Mutations in an antibody Fv against the bacterial UPF0102 protein Dace_0903

Target sequence: MTQQRLTLGRWGEQQAADYLRRRLYRIVTCNYRCHYGEIDLIVRRGKTLAFVEVKTRKSRCYGTPQEAVTPRKQQQIIATAQHYLTTQQPSTQTVRFDVIAINVDGDKTQINHIVDAFELH

Starting Fv: VH: EVQLVQSGAEVKKPGESLKISCRGSGYSSTLVLLGWVRQMPGKGLEWMGIIFLFDSATRYSPSFQGQVTISADKSINTAYLQWSSLKASDTAMYYCARVVLNIKLAYIRSDYWGQGTLVTVSS VL: DIQMTQSPSSLSASVGDRVTITCRASQSIGNGVNWYQQKPGKTPKLLIYAANKLQSGVPSRFSGSGSGTDFTLTISSLQPEDFATYYCQQGLISSAWSFGQGTKVEIK

A model of the two together, with the target as the first chain:
């Protein structure tokens, strides 16, 4: 019995989580939300805590769109991460913001993990 | 520019309730984190807890969990510290402070402080 | 919890003296130390953050150093307005943000 079709976004988040697990990340939280916004995945490997934005799209043409996260979305992610860190008090030595871009082209799925994708300003 | 103005000094008896306030102004962002610090007479500074002003999310120091209540009214940019039943040992100066987080380095600092509220609890 | 131990608990000095106050963390906190000044009857004031960064408006005679567990606040030439109590604070987000017990700097 195949699972009922997930939304493209939910499916993409599952693909990103699996990708990260294969690279020895532990998933700490999915879809963390507070008043300031939401974060798709919060993951840990060693002393690093990473806040991950997942972008998924389908394409009929070769080539990928801009993988950058808008300044507004970056501000929302940063504010949400600040809320998480101060309220959940995770043990960590470094914090990182990543993007996982997933492009689906027919039967092919390409995953691009952009480590440290944007800086705090 | 940033200012934290606290409510006035209080003289109370043991067993009475009390709610003191800290009103902020001059912020350039809705992301406001305020904290409370106790200083007992002749003693040092003790961190009590923090609140995100806009959504009232709180975090208490373990020593103060269950001893006080921290709350906020975002419509007037005000945080509160509250006791349901005061003790003589609650006699202290209470400061509020703005907490700034360096998220990348995971460090905090308190860059602006209120003037303090002296609470005296005596029979 | 991370304990912050200041040394000395008090000292006497003259105007113009170089003053050094130390702070030791019970475990490594990287650069996560802040220094505050509190004059008698006054509110605390941030002097140094991230171990060695000078807060805006603070005179350059104040400096901070150290990393890991051992930190130092230095006043290169003590002025009359510097007679106060100084507190270190560990600011690591994952801990309770404890203060040291304070160092009182008194006129000799």
């Amino acid at each position: 019995m195949t699972q009922q079709r997930l939304t493209l976004g939910r499916w993409g988040e599952q693909q990103a989580a699996d990708y990260l697990r294969r690279r020895l990340y532990r998933i700490v939280t999915c879809n963390y939300r507070c008043h300031y916004g939401e974060i798709d995945l919060i993951v840990r490997r060693g002393k690093t805590l990473a806040f991950v934005e997942v972008k998924t799209r389908k394409s009929r043409c070769y080539g990928t769109p801009q993988e950058a996260v808008t300044p507004r979305k970056q501000q929302q992610i940063i504010a949400t991460a600040q809320h998480y860190l101060t309220t959940q008090q995770p043990s960590t030595q470094t914090v990182r913001f990543d993007v996982i871009a997933i492009n689906v082209d027919g039967d092919k799925t390409q995953i691009n993990h952009i480590v440290d994708a944007f800086e705090l300003h | 520019e940033v200012q934290l103005v606290q409510s006035g000094a209080e003289v109370k008896k043991p067993g009475e309730s009390l709610k003191i306030s800290c009103r902020g102004s001059g912020y350039s962002s809705t992301l406001v984190l305020l904290g409370w610090v106790r200083q007992m007479p002749g003693k040092g500074l003790e961190w009590m807890g923090i609140i995100f002003l806009f959504d009232s999310a709180t975090r208490y120091s373990p020593s103060f969990q269950g001893q006080v209540t921290i709350s906020a009214d975002k419509s007037i940019n005000t945080a509160y510290l509250q006791w349901s039943s005061l003790k003589a040992s609650d006699t202290a100066m209470y400061y509020c402070a703005r907490v700034v987080l360096n998220i990348k380095l995971a460090y905090i600092r308190s860059d602006y402080w209120g003037q303090g509220t002296l609470v005296t609890v005596s029979s | 919890d991370i304990q912050m131990t200041q040394s000395p608990s008090s000292l006497s000095a003259s105007v113009g003296d170089r003053v050094t106050i130390t702070c030791r963390a019970s475990q490594s906190i990287g650069n996560g130390v802040n220094w505050y000044q509190q004059k008698p009857g006054k509110t605390p004031k941030l002097l140094i953050y991230a171990a060695n960064k000078l807060q805006s408006g603070v005179p350059s005679r104040f400096s901070g150093s150290g990393s890991g567990t051992d930190f130092t606040l230095t006043i290169s030439s003590l002025q009359p307005e510097d007679f106060a109590t100084y507190y270190c604070q560990q600011g690591l987000i994952s801990s309770a943000w404890s203060f040291g017990q304070g160092t009182k700097v008194e006129i000799k």

The site centres on a target helix carrying Ala79, Gln82, His83, Leu85 and Thr86. Around it lie the His35 and Tyr36 loop, the Gln89 loop, and a strand bearing Thr94, Val95 and Phe97. Binder positions are prefixed H: (heavy) or L: (light) and numbered sequentially along each chain; target residues have no prefix. All structures and binding effects here are computed, not measured. Each variant is built on and compared with the template, the best design so far.

Variant 1. H:F54Y + H:I103F + L:S94N is predicted to be an affinity-reducing change. In the template, H:Phe54 lies against His35 and Tyr36, H:Ile103 sits among Ala81, Gln82, Leu85 and Phe97, and L:Ser94 grazes the Gln89 loop. A ring at H:103 may be too bulky, but the variant cannot be placed reliably on the target, so the cause is uncertain. The starting design remains the template.

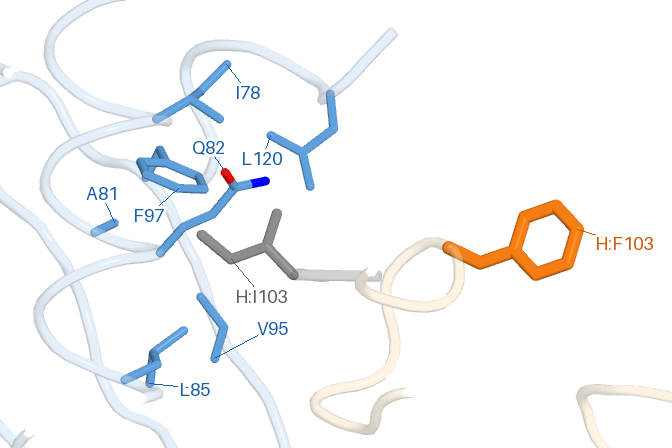
H:I103F overlaid on the template's pose near Ala81, Gln82, Leu85 and Phe97, with the old side chain gray, the new one orange and target residues blue. Only one of the repeated predictions is pictured each time, with dashes for its possible hydrogen bonds; a bond that most other predictions lack is treated as absent in the text.

Variant 2. H:L31V appears to improve binding in the model. This CDR-H1 position touches Tyr36 and Ala79 with either side chain, while H:Phe54 eases away from Tyr36. The shorter, more rigid valine may fill the space at less cost, although the contacts alone do not explain the gain. H:Val31 is carried forward.

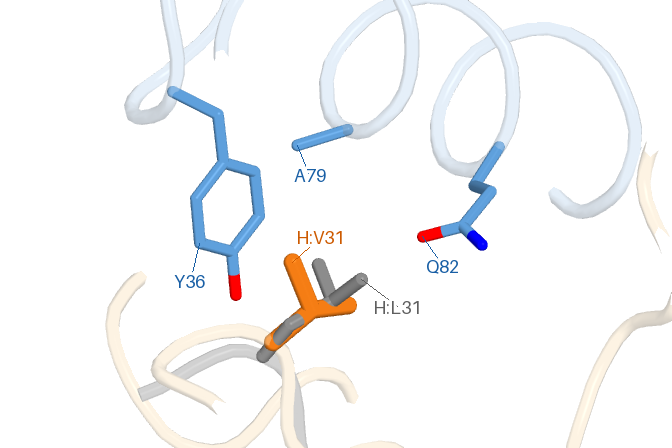
H:L31V beside Tyr36, Ala79 and Gln82.

Variant 3. H:V31Y + H:F52N + H:I103V gives a computed loss in affinity. H:Tyr31 gains hydrogen bonds to Thr86 and the Gln82 backbone, and H:Asn52 gains one to Tyr36. However, the H:Phe52 ring no longer covers His83, Thr86 and Thr87, H:Val103 gives up Ala81 and Leu85 while reaching Leu120, and H:Arg59 loses its hydrogen bond to the Thr86 backbone. The new polar contacts apparently cannot repay these losses, and the template stays.

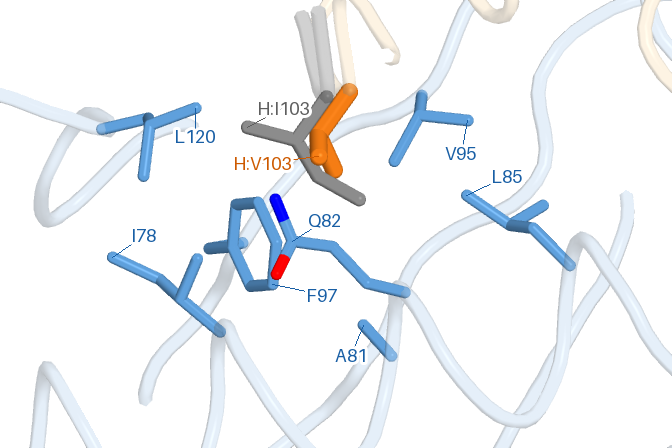
H:I103V among Gln82, Leu85, Phe97 and Leu120.

Variant 4. When H:R59D is applied, binding is expected to weaken sharply. The CDR-H2 arginine donates a hydrogen bond to the Thr86 backbone and rests against Gln89. Aspartate is much shorter, oppositely charged and unable to donate that bond. This is a plausible cause, though the variant has no dependable modelled position. Arginine is retained.

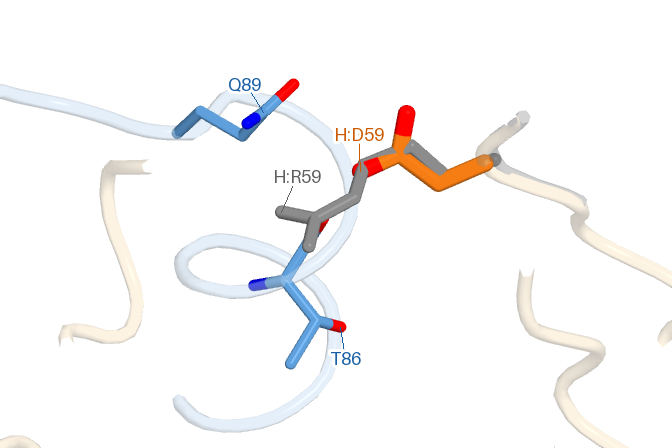
H:R59D overlaid on the template's pose, with Thr86 and Gln89.

Variant 5. With H:T30I + H:F54A + H:A106L in place, predicted binding rises greatly. In CDR-H3, H:Ala106 only brushes Thr92 and Val95, whereas leucine settles against Leu85 and the stretch from Thr92 to Val95. H:Ala54 fits against His35 and Tyr36, which the template's phenylalanine only skims, and H:Ile30 remains peripheral. Burying more surface under the leucine is a likely contribution, but no mutation is tested alone. All three enter the template.

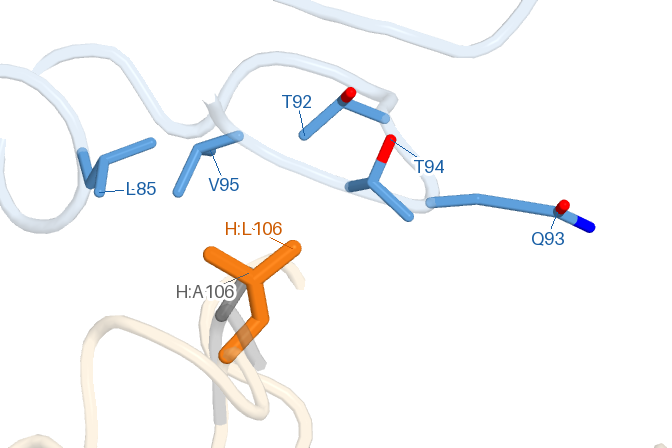
H:A106L with Leu85, Thr92, Gln93, Thr94 and Val95.

Variant 6. H:L33N + H:D55F + H:K104H probably impairs binding, and the predicted drop is large. In the template, H:Asp55 touches His35 and hydrogen-bonds to His83, while H:Leu33 hardly reaches Thr86 and H:Lys104 has no lasting contact. Phenylalanine cannot make the His83 bond and may crowd the histidines, though without a reliable structure for this variant that remains a guess. None is kept.

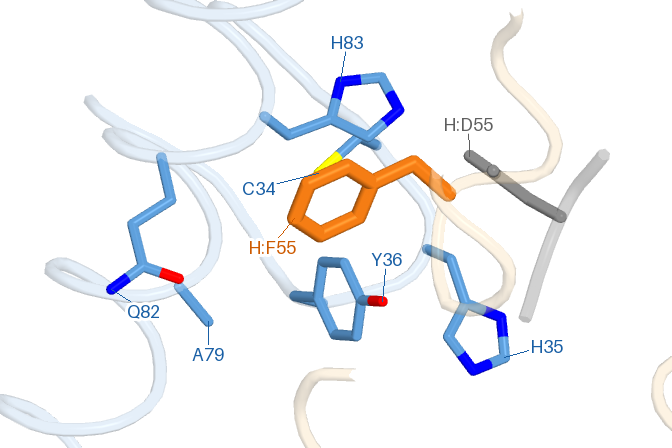
H:D55F overlaid on the template's pose near His35, Tyr36 and His83.

Variant 7. H:I108L + L:L92Y + L:W97S is modelled as a roughly affinity-neutral change. None of the original residues holds a steady target contact, and among the replacements only L:Tyr92, in CDR-L3, finds one, a hydrogen bond to the Thr92 backbone. Elsewhere H:Leu101 picks up Leu85 and H:Arg59 loses its hydrogen bond to Gln89. These shifts may be minor or may cancel. The template is unchanged.

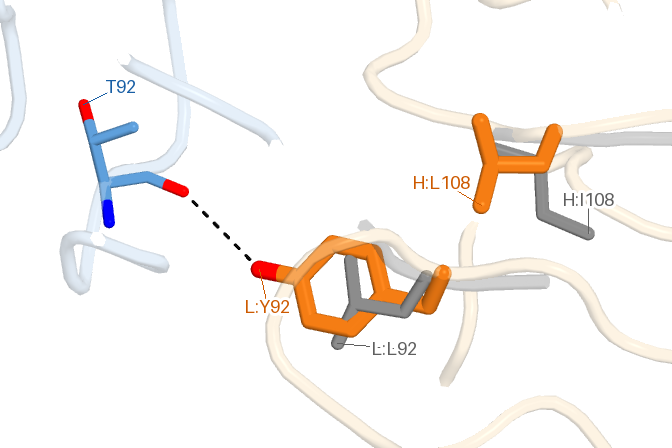
L:L92Y and H:I108L, shown with Thr92.

Variant 8. H:L101V + H:I103L + L:I93N appears to impair predicted binding. H:Val101 still touches Gln82, and H:Leu103 trades Ala81 for Ile78 and Leu120. L:Asn93 replaces the isoleucine's nonpolar contact with Leu85 and Thr86 by a hydrogen bond to Thr86. Poorer hydrophobic cover of the helix could account for the result. The mutations are dropped.

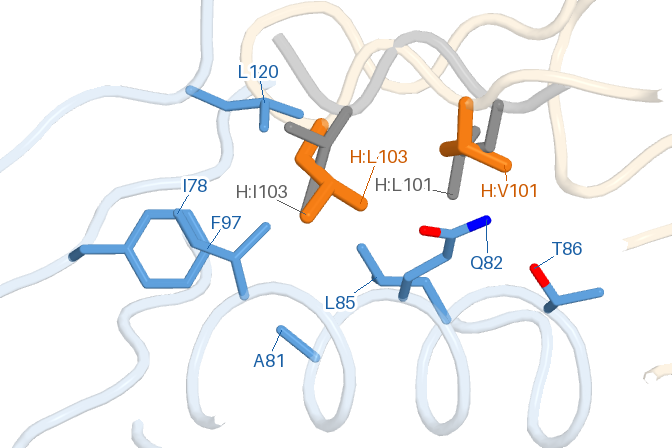
H:I103L and H:L101V near Ile78, Ala81, Gln82, Leu85 and Phe97.

Variant 9. H:L33I + H:L101F + L:S94P shows a loss in computed affinity. H:Phe101 adds Leu85 to its Gln82 contact, and L:Pro94 lies against Gln89, Pro90 and Ser91, a loop the serine only grazes. Meanwhile H:Ile33 loses a faint touch on Thr86, and the H:Arg59 bond to the Thr86 backbone disappears. That bond may matter more than the added packing, but which mutation disturbs it is unclear. The template stands.

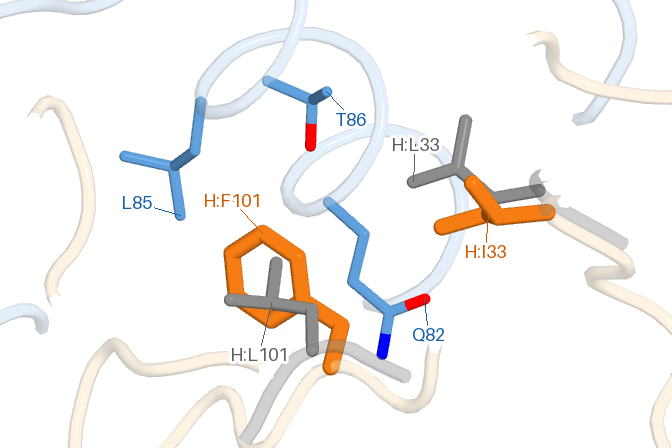
H:L101F and H:L33I with Gln82, Leu85 and Thr86.

Variant 10. With H:F52W + H:R59K + H:K104R applied, modelled binding should weaken. H:Trp52 keeps most of the phenylalanine's contacts, exchanges Thr87 for Gln82 and hydrogen-bonds to Thr86, while H:Arg104 reaches Leu120. H:Lys59 touches Thr87 and Gln89 but lacks the arginine's hydrogen bonds, and H:Val31 slips off Ala79. The missing bonds are a likely cost, leaving the tryptophan's own effect unknown. Nothing is carried forward.

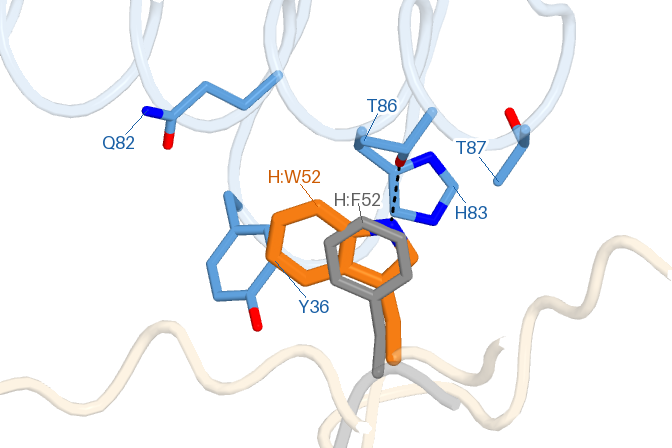
H:F52W against Tyr36, Gln82, His83, Thr86 and Thr87.

Variant 11. With L:L92Y alone, predicted binding stays about level. Unlike leucine, the tyrosine reaches the Thr92 backbone with a hydrogen bond, and L:Ser94 now meets Gln89 and bonds to the Pro90 backbone. Such bonds on a loop may simply replace bonds to water, which would also fit variant 7. The template keeps leucine.

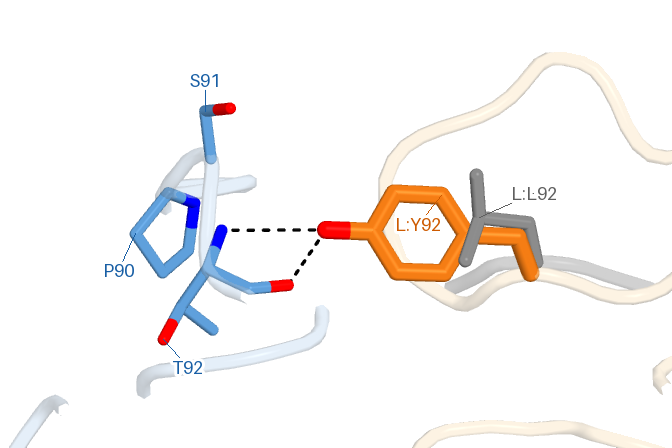
L:L92Y beside Pro90, Ser91 and Thr92.

Variant 12. H:L33I + H:R59Y + L:I93H probably impairs binding, by the prediction. H:Tyr59 stays against Gln89 but forms no hydrogen bond to it or to Thr86. L:His93 keeps Leu85, leaves Thr86 and bonds to Gln89 and Pro90. H:Ile33 remains marginal, and Leu85 gains contact with H:Leu101 while losing H:Leu106. The new loop bonds seem a poor substitute for the arginine's, and the template is retained.

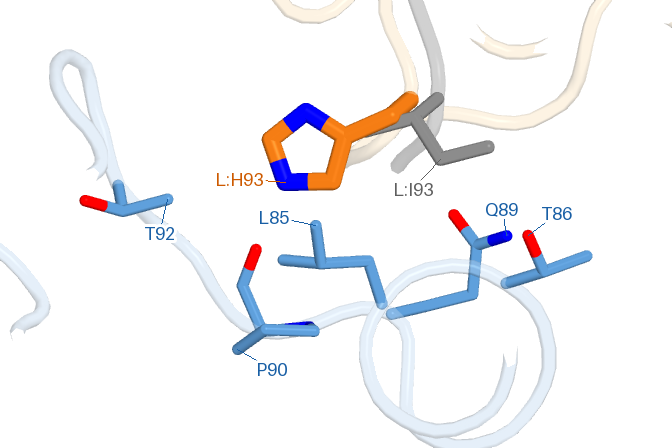
L:I93H with Leu85, Thr86, Gln89 and Pro90.

Variant 13. H:L101F + H:K104G + H:R109Y is predicted to be an affinity-enhancing change. Where leucine touches only Gln82, H:Phe101 also covers Leu85 and bonds to Gln82 through its own backbone. H:Leu106 and L:Ile93 withdraw from Leu85, the latter also from Thr86. H:Gly104 just grazes Leu120 and H:Tyr109 makes no steady contact, so replacing these non-contacting basic residues may act through the shape or charge of CDR-H3. Variant 9 also carries H:Phe101, but here the H:Arg59 bond to Thr86 survives, suggesting that context matters. All three mutations join the template.

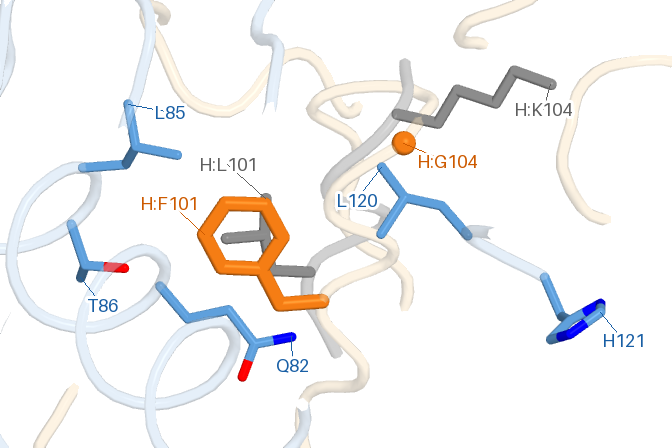
H:L101F and H:K104G near Gln82, Leu85 and Leu120.

Variant 14. L:L92Y + L:I93V + L:W97S appears to reduce modelled binding. L:Tyr92 again bonds to the Thr92 backbone, L:Val93 loses the isoleucine's light touch on Leu85 and Thr86, and position L:97 stays out of contact. H:Arg59 also loses its bond to the Thr86 backbone. Since the other two mutations are tolerated in variant 7, suspicion falls on the valine, although the template differs. The set is discarded.

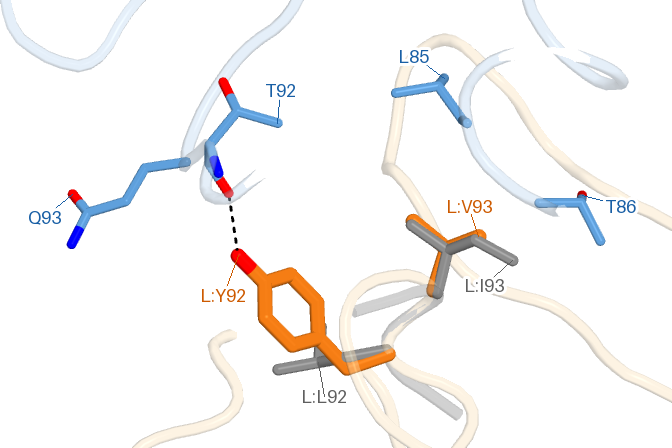
L:L92Y and L:I93V with Leu85, Thr86, Thr92 and Gln93.

Variant 15. H:R59K on its own brings a predicted loss in affinity. Arginine lies against Thr86 and Gln89 and hydrogen-bonds to both, whereas lysine scarcely reaches Thr86. L:Ile93 regains contact with Thr86 without making up the difference. Because the charge is preserved, the position seems to need the reach and flat, hydrogen-bonding guanidinium group of arginine. The template is kept.

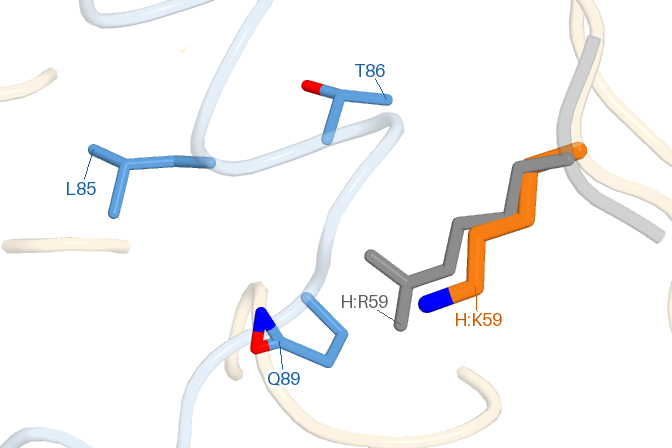
H:R59K beside Leu85, Thr86 and Gln89.

The best design is variant 13, which differs from the start by H:T30I + H:L31V + H:F54A + H:L101F + H:K104G + H:A106L + H:R109Y. It is predicted to bind far better than the starting Fv, and its interface is modelled with confidence.

Final sequence: VH: EVQLVQSGAEVKKPGESLKISCRGSGYSSIVVLLGWVRQMPGKGLEWMGIIFLADSATRYSPSFQGQVTISADKSINTAYLQWSSLKASDTAMYYCARVVFNIGLLYIYSDYWGQGTLVTVSS VL: DIQMTQSPSSLSASVGDRVTITCRASQSIGNGVNWYQQKPGKTPKLLIYAANKLQSGVPSRFSGSGSGTDFTLTISSLQPEDFATYYCQQGLISSAWSFGQGTKVEIK

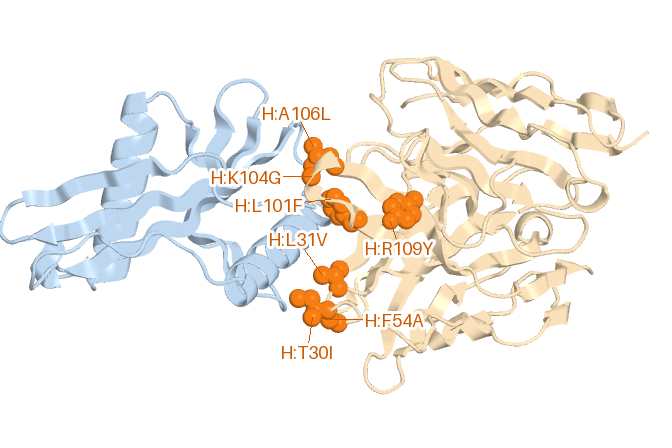
The final complex, with the target pale blue, the binder pale orange and side chains that differ from the start as orange spheres.

The predictions favor a heavy-chain interface that covers the target helix with nonpolar side chains. Aromatic H:Phe52 spans Tyr36, His83, Thr86 and Thr87, while H:Phe101 lies over Gln82 and Leu85. Aliphatic H:Ile103 fits between the helix and Phe97, and H:Leu106 extends onto Thr94 and Val95. Near Tyr36, compact residues are preferred: valine at H:31 and alanine at H:54. Of the adopted mutations, only H:L31V is isolated; the others are supported as groups.

Among polar contacts, the predictions most clearly favor arginine at H:59. Every variant that replaces it or loses its bond to the Thr86 backbone fares worse. Aspartate at H:55, bonded to His83, also looks worth preserving, on weaker evidence. The modelled outcomes argue against combinations that put small polar residues at H:52 or L:93, or bulky rings at H:55 or H:103, and they show no clear reward for extra hydrogen bonds from CDR-L3 to the target loop running from Gln89 to Thr92.